# Minibinder variants against a bacterial twin-arginine translocation pathway signal protein

The target was a bacterial protein annotated as a twin-arginine translocation pathway signal, or possibly one domain of it. Its site combined a helix with loops rich in arginine and lysine.

Target sequence: MSKLKISRRKFLIGVSSFVATAATPAFVASSLSTIKPQFSSKKLSLYNVHTGEDFEGIYWRAGHYDEKALGRLADLLRDRRNNQKHPIDAHLFDLLHKLQSTLGTKEFYTVICGYRSPQTNAALRKLSNGVAKNSLHLKGKAIDIRLEHTSLKELCQAARSLKAGGVGYYPKSKFVHVDIRPKPAFWT

Starting minibinder, 93 residues: QQPGDESEDEQDRRDDRMYPRLKKEWSKMNIPQLAEAMVRLERKRDRARQQGDGAELRNVSRQVELLQIYVIQTMNLPQLQRFLALQEQRQQQ

Predicted structure:
Amino acid sequence: MSKLKISRRKFLIGVSSFVATAATPAFVASSLSTIKPQFSSKKLSLYNVHTGEDFEGIYWRAGHYDEKALGRLADLLRDRRNNQKHPIDAHLFDLLHKLQSTLGTKEFYTVICGYRSPQTNAALRKLSNGVAKNSLHLKGKAIDIRLEHTSLKELCQAARSLKAGGVGYYPKSKFVHVDIRPKPAFWT
Amino acid sequence: QQPGDESEDEQDRRDDRMYPRLKKEWSKMNIPQLAEAMVRLERKRDRARQQGDGAELRNVSRQVELLQIYVIQTMNLPQLQRFLALQEQRQQQ
């Protein structure tokens, strides 16, 4: 079956590809008003273990990111140690959504770390040699997570199977690091 | 498996048992006490390394790592900066 990217085409095509069918303008307008609740959407459930705050909601619908949801996610993922906020790359959320689908779960991600300010990163580097100078946490492109009902090993293996970025396994700290770097990189 | 070739799962379970006890002890300490505890562990680790005591080196290195995790997870930025400054001061005696 070529595409086929049928789900992708549902986004783009819900109007154009099926429209070899009659009533394209009226069907499309009527179908869009009827189908909007049924259009493809991406939802995430995140809980910040350090602040007790959470997010549960749709961040992407019918080809568009919800900027209000992205703003709330950036607030959730702010540097908890000094409350500094930074934009989070929306592709990170797409990675988390795909990861959730791969695992077949609707669990909340427990967030250990999102954005890490330069000041926090510098302090952590003084404490531990394992903290990178140019961490993607500094750029809003990384997140440290775990799941309550999925083992850390299972989470790590699923994240690595996506080949969508970096994946670090931290069993002592009880999290998996995921990021959206261009070339997959895996470490323990 | 050989005793010295502990599996990753067995090491995770050992850390799971050790950390709750250590966390309880460390939660009763203030920042100066935690900094002193870190320096004492680091000195223990340095001695074990110098003496070639592999078993002690592994045990103390694990405790250093667990205390680092505790500090990372419980301190905000001013607290962490104070911890680091006190750690440096105590290393100089």

Binder helices 3 and 4 lay against Ala123, Leu124 and Leu127 on the target helix, and the loop between them met target Arg81. Binder helices 1 and 3 faced target Pro171 to Lys174.

All structures and binding effects here were computed, and only experiments could confirm them. Each design was compared with its parent, the best design up to that point.

## Asp12 to Gln and Asp15 to Ser

Mutating Asp12 to Gln and Asp15 to Ser in binder helix 1 was predicted to improve binding. Asp12 had rested on target Pro171, whereas Gln12 lay against both Pro171 and Lys172 and hydrogen bonded to their backbone. Ser15 gave up a salt bridge and only grazed Lys172. The new hydrogen bonds may have outweighed that loss, though neither mutation was made alone. This design became the parent.

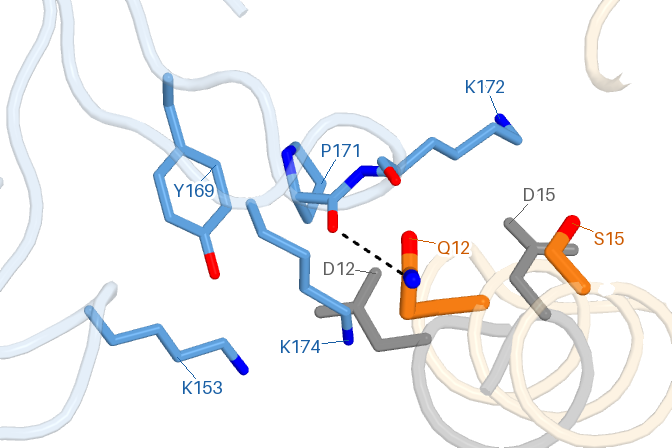
Asp12 to Gln and Asp15 to Ser near target Pro171 and Lys172, with old side chains gray, new ones orange and target residues blue. Dashes in these pictures mark polar contacts in a single prediction; the text follows the consensus of the predictions, so the two can differ.

## Val71 to Lys and Leu80 to Lys

Predicted affinity fell steeply with Val71 to Lys in binder helix 3 and Leu80 to Lys in helix 4. Val71 had covered target Leu127, and Leu80 had covered Ala123 and Leu124. The variant could not be placed reliably, plausibly because burying charges against this nonpolar patch is costly.

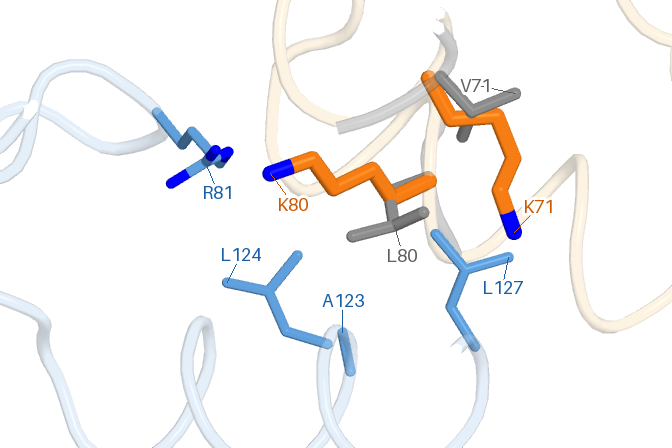
Val71 to Lys and Leu80 to Lys, overlaid on the parent's pose near target Ala123, Leu124 and Leu127.

## Ile72 to Val and Asn76 to Leu

Ile72 to Val in binder helix 3, with Asn76 to Leu in the following loop, was predicted to be very damaging. Ile72 had contacted target Leu124 and Leu127 while its backbone hydrogen bonded to Arg80 and Arg81, and Asn76 had lain against Arg81. No dependable complex emerged, leaving the cause unresolved.

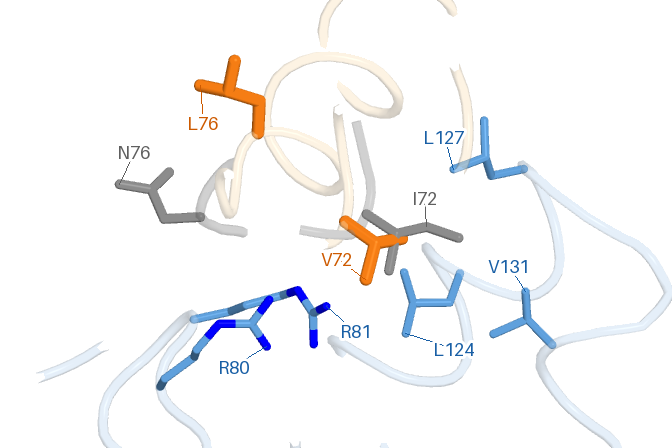
Ile72 to Val and Asn76 to Leu, overlaid on the parent's pose near target Arg80, Arg81, Leu124 and Leu127.

## Ser15 to Glu

Computed binding went down with Ser15 to Glu in binder helix 1. Glutamate reached target Lys172 more fully than serine had, but formed no salt bridge. An acid at the interface may have paid for lost water without an ionic reward, and Ser15 stayed.

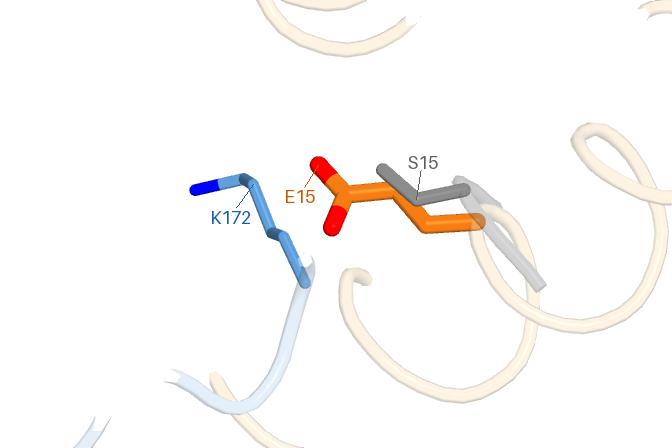
Ser15 to Glu beside target Lys172.

## Leu77 to His

The design with Leu77 to His in binder helix 4 was predicted to bind far worse. Leucine had nestled among target Arg81, Asn82 and Gln119, with a backbone-to-backbone hydrogen bond to Arg81. Histidine lost that bond and the Asn82 contact, and binder Leu80 came off target Leu124. A new hydrogen bond from the backbone of binder Met75 to target Arg80 did not compensate. The flat, polar ring probably fitted poorly.

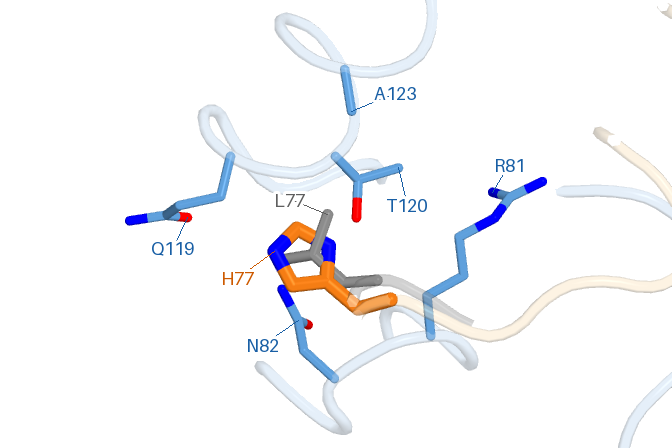
Leu77 to His among target Arg81, Asn82 and Gln119.

## Gln81 to Glu

Gln81 to Glu in binder helix 4 was predicted to be tolerated, leaving binding about the same. Neither side chain made lasting contact with the target, which probably explains why the added charge mattered little. The parent was retained.

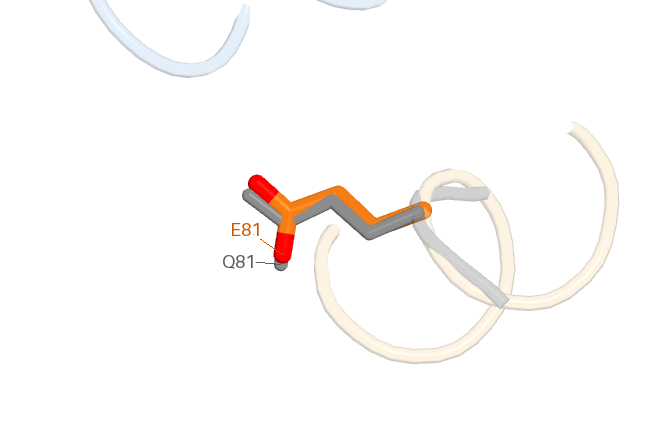
Binder Gln81 to Glu, with no target residue near enough to draw.

## Asp9 to Phe and Leu80 to Ala

Together, Asp9 to Phe in binder helix 1 and Leu80 to Ala in helix 4 were predicted to impair binding. Phe9 lost the salt bridge to target Lys153 and found no stable partner. Ala80 no longer reached target Ala123 and Leu124, only brushing Leu127. Either loss could have been responsible, and closer contact between binder Ser15 and target Lys172 did not offset them.

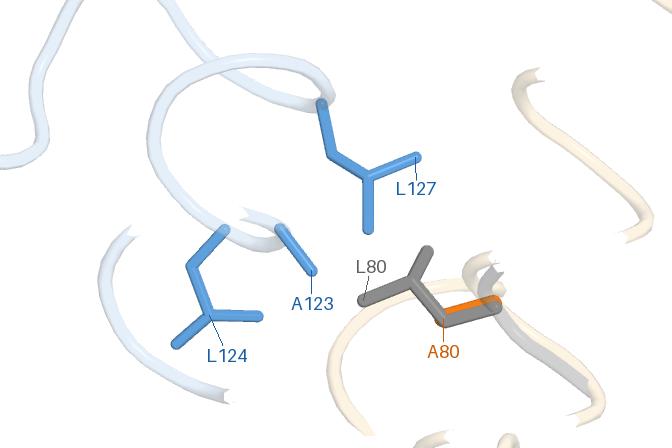
Leu80 to Ala opposite target Ala123, Leu124 and Leu127.

## Glu65 to Met and Gln73 to Glu

With Glu65 to Met and Gln73 to Glu in binder helix 3, predicted affinity fell. Met65 stayed against target Lys172 but could not keep the salt bridge. Gln73 had lightly touched target His50, Arg80 and Ser173 in this parent, and Glu73 reached only the first two. Binder Gln12 also lost its hydrogen bond to Lys172, and binder Ile72 its contact with Leu124, so the cost may have been spread across the interface.

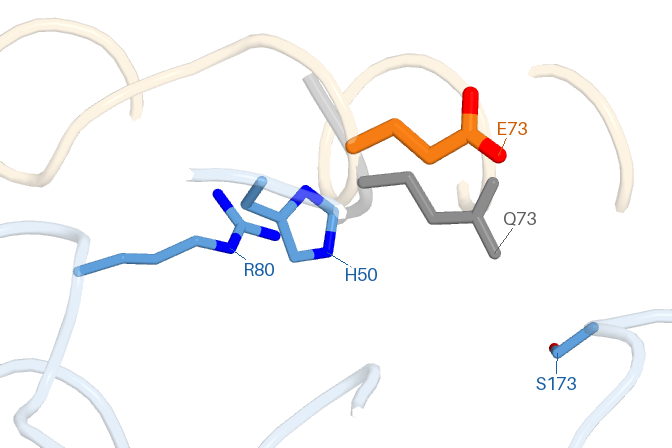
Gln73 to Glu near target His50, Arg80 and Ser173.

## Gln12 to Asp and Asn76 to Trp

Computed binding went down sharply with Gln12 to Asp in binder helix 1 and Asn76 to Trp in the loop. Asp12 traded the hydrogen bonds to the target backbone for a salt bridge with Lys172. Trp76 spread over target Arg80 as well as Arg81. The lost hydrogen bonds, the bulky ring or both may have outweighed these additions.

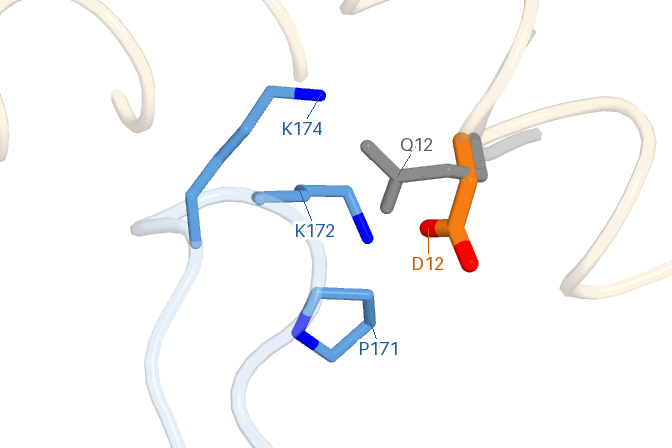
Gln12 to Asp near target Pro171, Lys172 and Lys174.

## Glu8 to Asp and Ser15 to Asp

Combining Glu8 to Asp and Ser15 to Asp in binder helix 1 gave a design predicted to bind worse. Asp8 lost a faint contact with target Thr188, while Asp15 leaned on target Lys172 without a salt bridge. This echoed the result with Glu15, although the mutation at position 8 may have contributed.

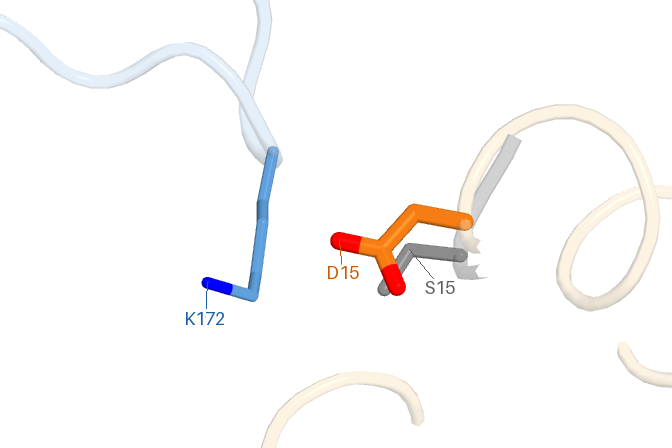
Ser15 to Asp beside target Lys172.

## Ile72 to Ala

Predicted affinity rose with Ile72 to Ala in binder helix 3. Alanine gave up contact with target Leu124 and Leu127 but kept the backbone hydrogen bonds to Arg80 and Arg81, and binder Gln68 gained contact with target Ser128. A small, helix-favoring residue may have let the helix settle better. Valine, tried earlier, shares isoleucine's branching and had come with a loop mutation, so it was no clean test of size. This design became the parent.

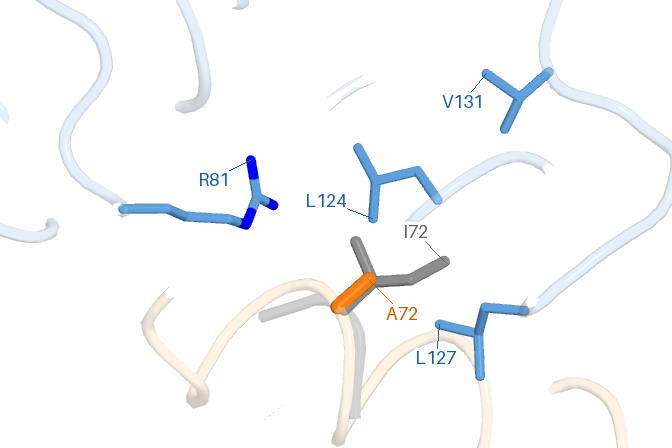
Ile72 to Ala near target Arg81, Leu124 and Leu127.

## Gln73 to Ser

Gln73 to Ser in binder helix 3 left computed binding essentially unchanged. In the new parent, Gln73 hydrogen bonded to the backbone of target Ser173. Serine lost that bond but kept the one from its own backbone to target Arg80, suggesting that the longer side chain was dispensable. Gln73 was carried forward.

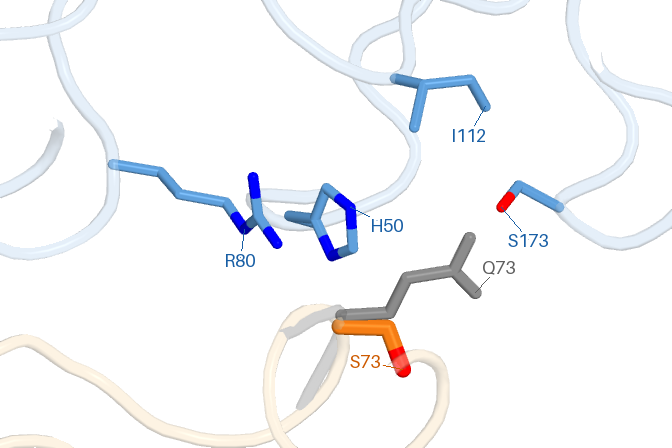
Gln73 to Ser near target His50, Arg80 and Ser173.

## Leu77 to Lys

Leu77 to Lys in binder helix 4 was predicted to impair binding severely. Leucine had fitted against target Arg81, Asn82 and Gln119, whereas the variant's placement was uncertain. A positive charge beside Arg81 is probably unfavorable, and together with the histidine result this suggested a need for a nonpolar side chain.

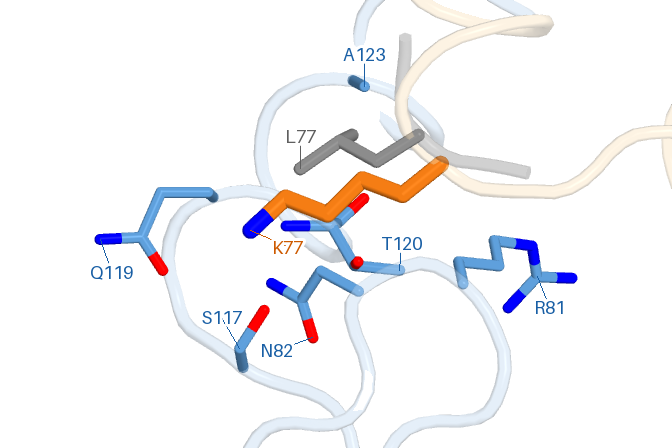
Leu77 to Lys, overlaid on the parent's pose near target Arg81, Asn82 and Gln119.

## Ala72 to Ile and Gln73 to Ile

Ala72 to Ile with Gln73 to Ile in binder helix 3 was predicted to be highly damaging. Ile72 regained target Leu124 and Leu127, but binder Gln68 lost target Ser128, and Ile73 could not hydrogen bond to Ser173. Serine had shed that same bond harmlessly, so the loss of alanine or crowding by adjacent branched residues seemed a likelier cause.

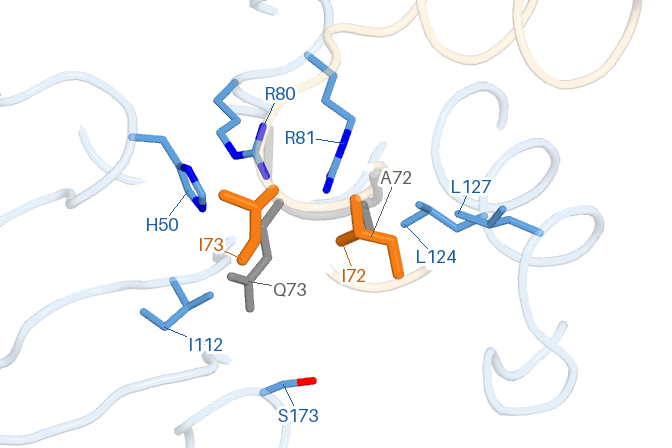
Ala72 to Ile and Gln73 to Ile near target Arg80, Leu124, Leu127 and Ser173.

## Glu65 to Ile

Predicted affinity held about steady with Glu65 to Ile in binder helix 3. Isoleucine lost the salt bridge to target Lys172 and scarcely reached that residue. The bridge thus appeared to add little, and its loss alone probably did not explain the earlier result with Met65 and Glu73. The parent was kept.

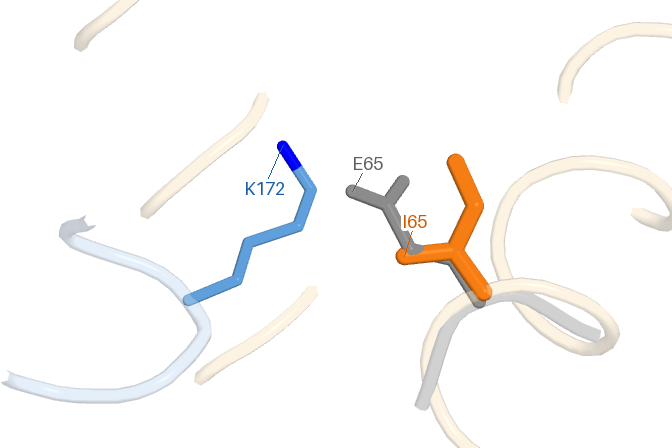
Glu65 to Ile beside target Lys172.

## The resulting design

The best design carried Asp12 to Gln, Asp15 to Ser and Ile72 to Ala, and was predicted to bind far better than the start.

Final sequence: QQPGDESEDEQQRRSDRMYPRLKKEWSKMNIPQLAEAMVRLERKRDRARQQGDGAELRNVSRQVELLQIYVAQTMNLPQLQRFLALQEQRQQQ

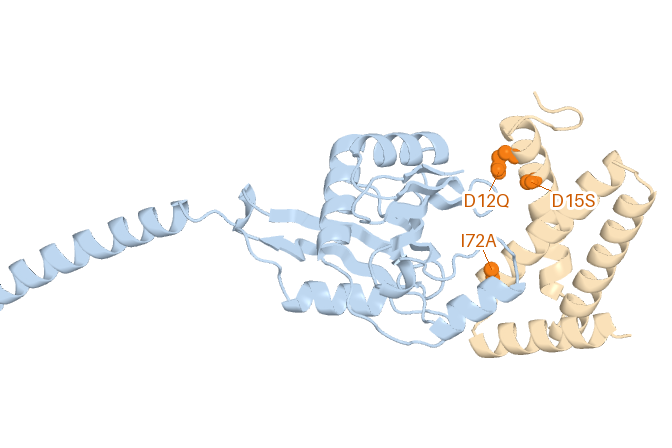
The whole final complex, with the target pale blue, the binder pale orange and side chains that differ from the start as orange spheres.

## What this target wants from a binder

The predictions favored a nonpolar face, binder Val71, Leu80, Phe83 and Leu84, against target Ala123, Leu124 and Leu127, although Phe83 and Leu84 were never varied. The clearest single preference was for binder Leu77 beside target Arg81. At binder position 72 they favored alanine over isoleucine, with the backbone bonding to target Arg80 and Arg81. Glutamine or serine served at 73, and both designs that replaced Asn76 fared badly, though each carried a second mutation.

Near target Pro171 and Lys172, the predictions favored neutral polar residues, binder Gln12 together with Ser15. Binder Asp9 and Asp16 kept salt bridges to target Lys153 and Lys174, while the bridge from Glu65 appeared optional. The predictions argued against acids at binder position 15, histidine or lysine at 77, paired lysines on the nonpolar face and paired isoleucines at 72 and 73.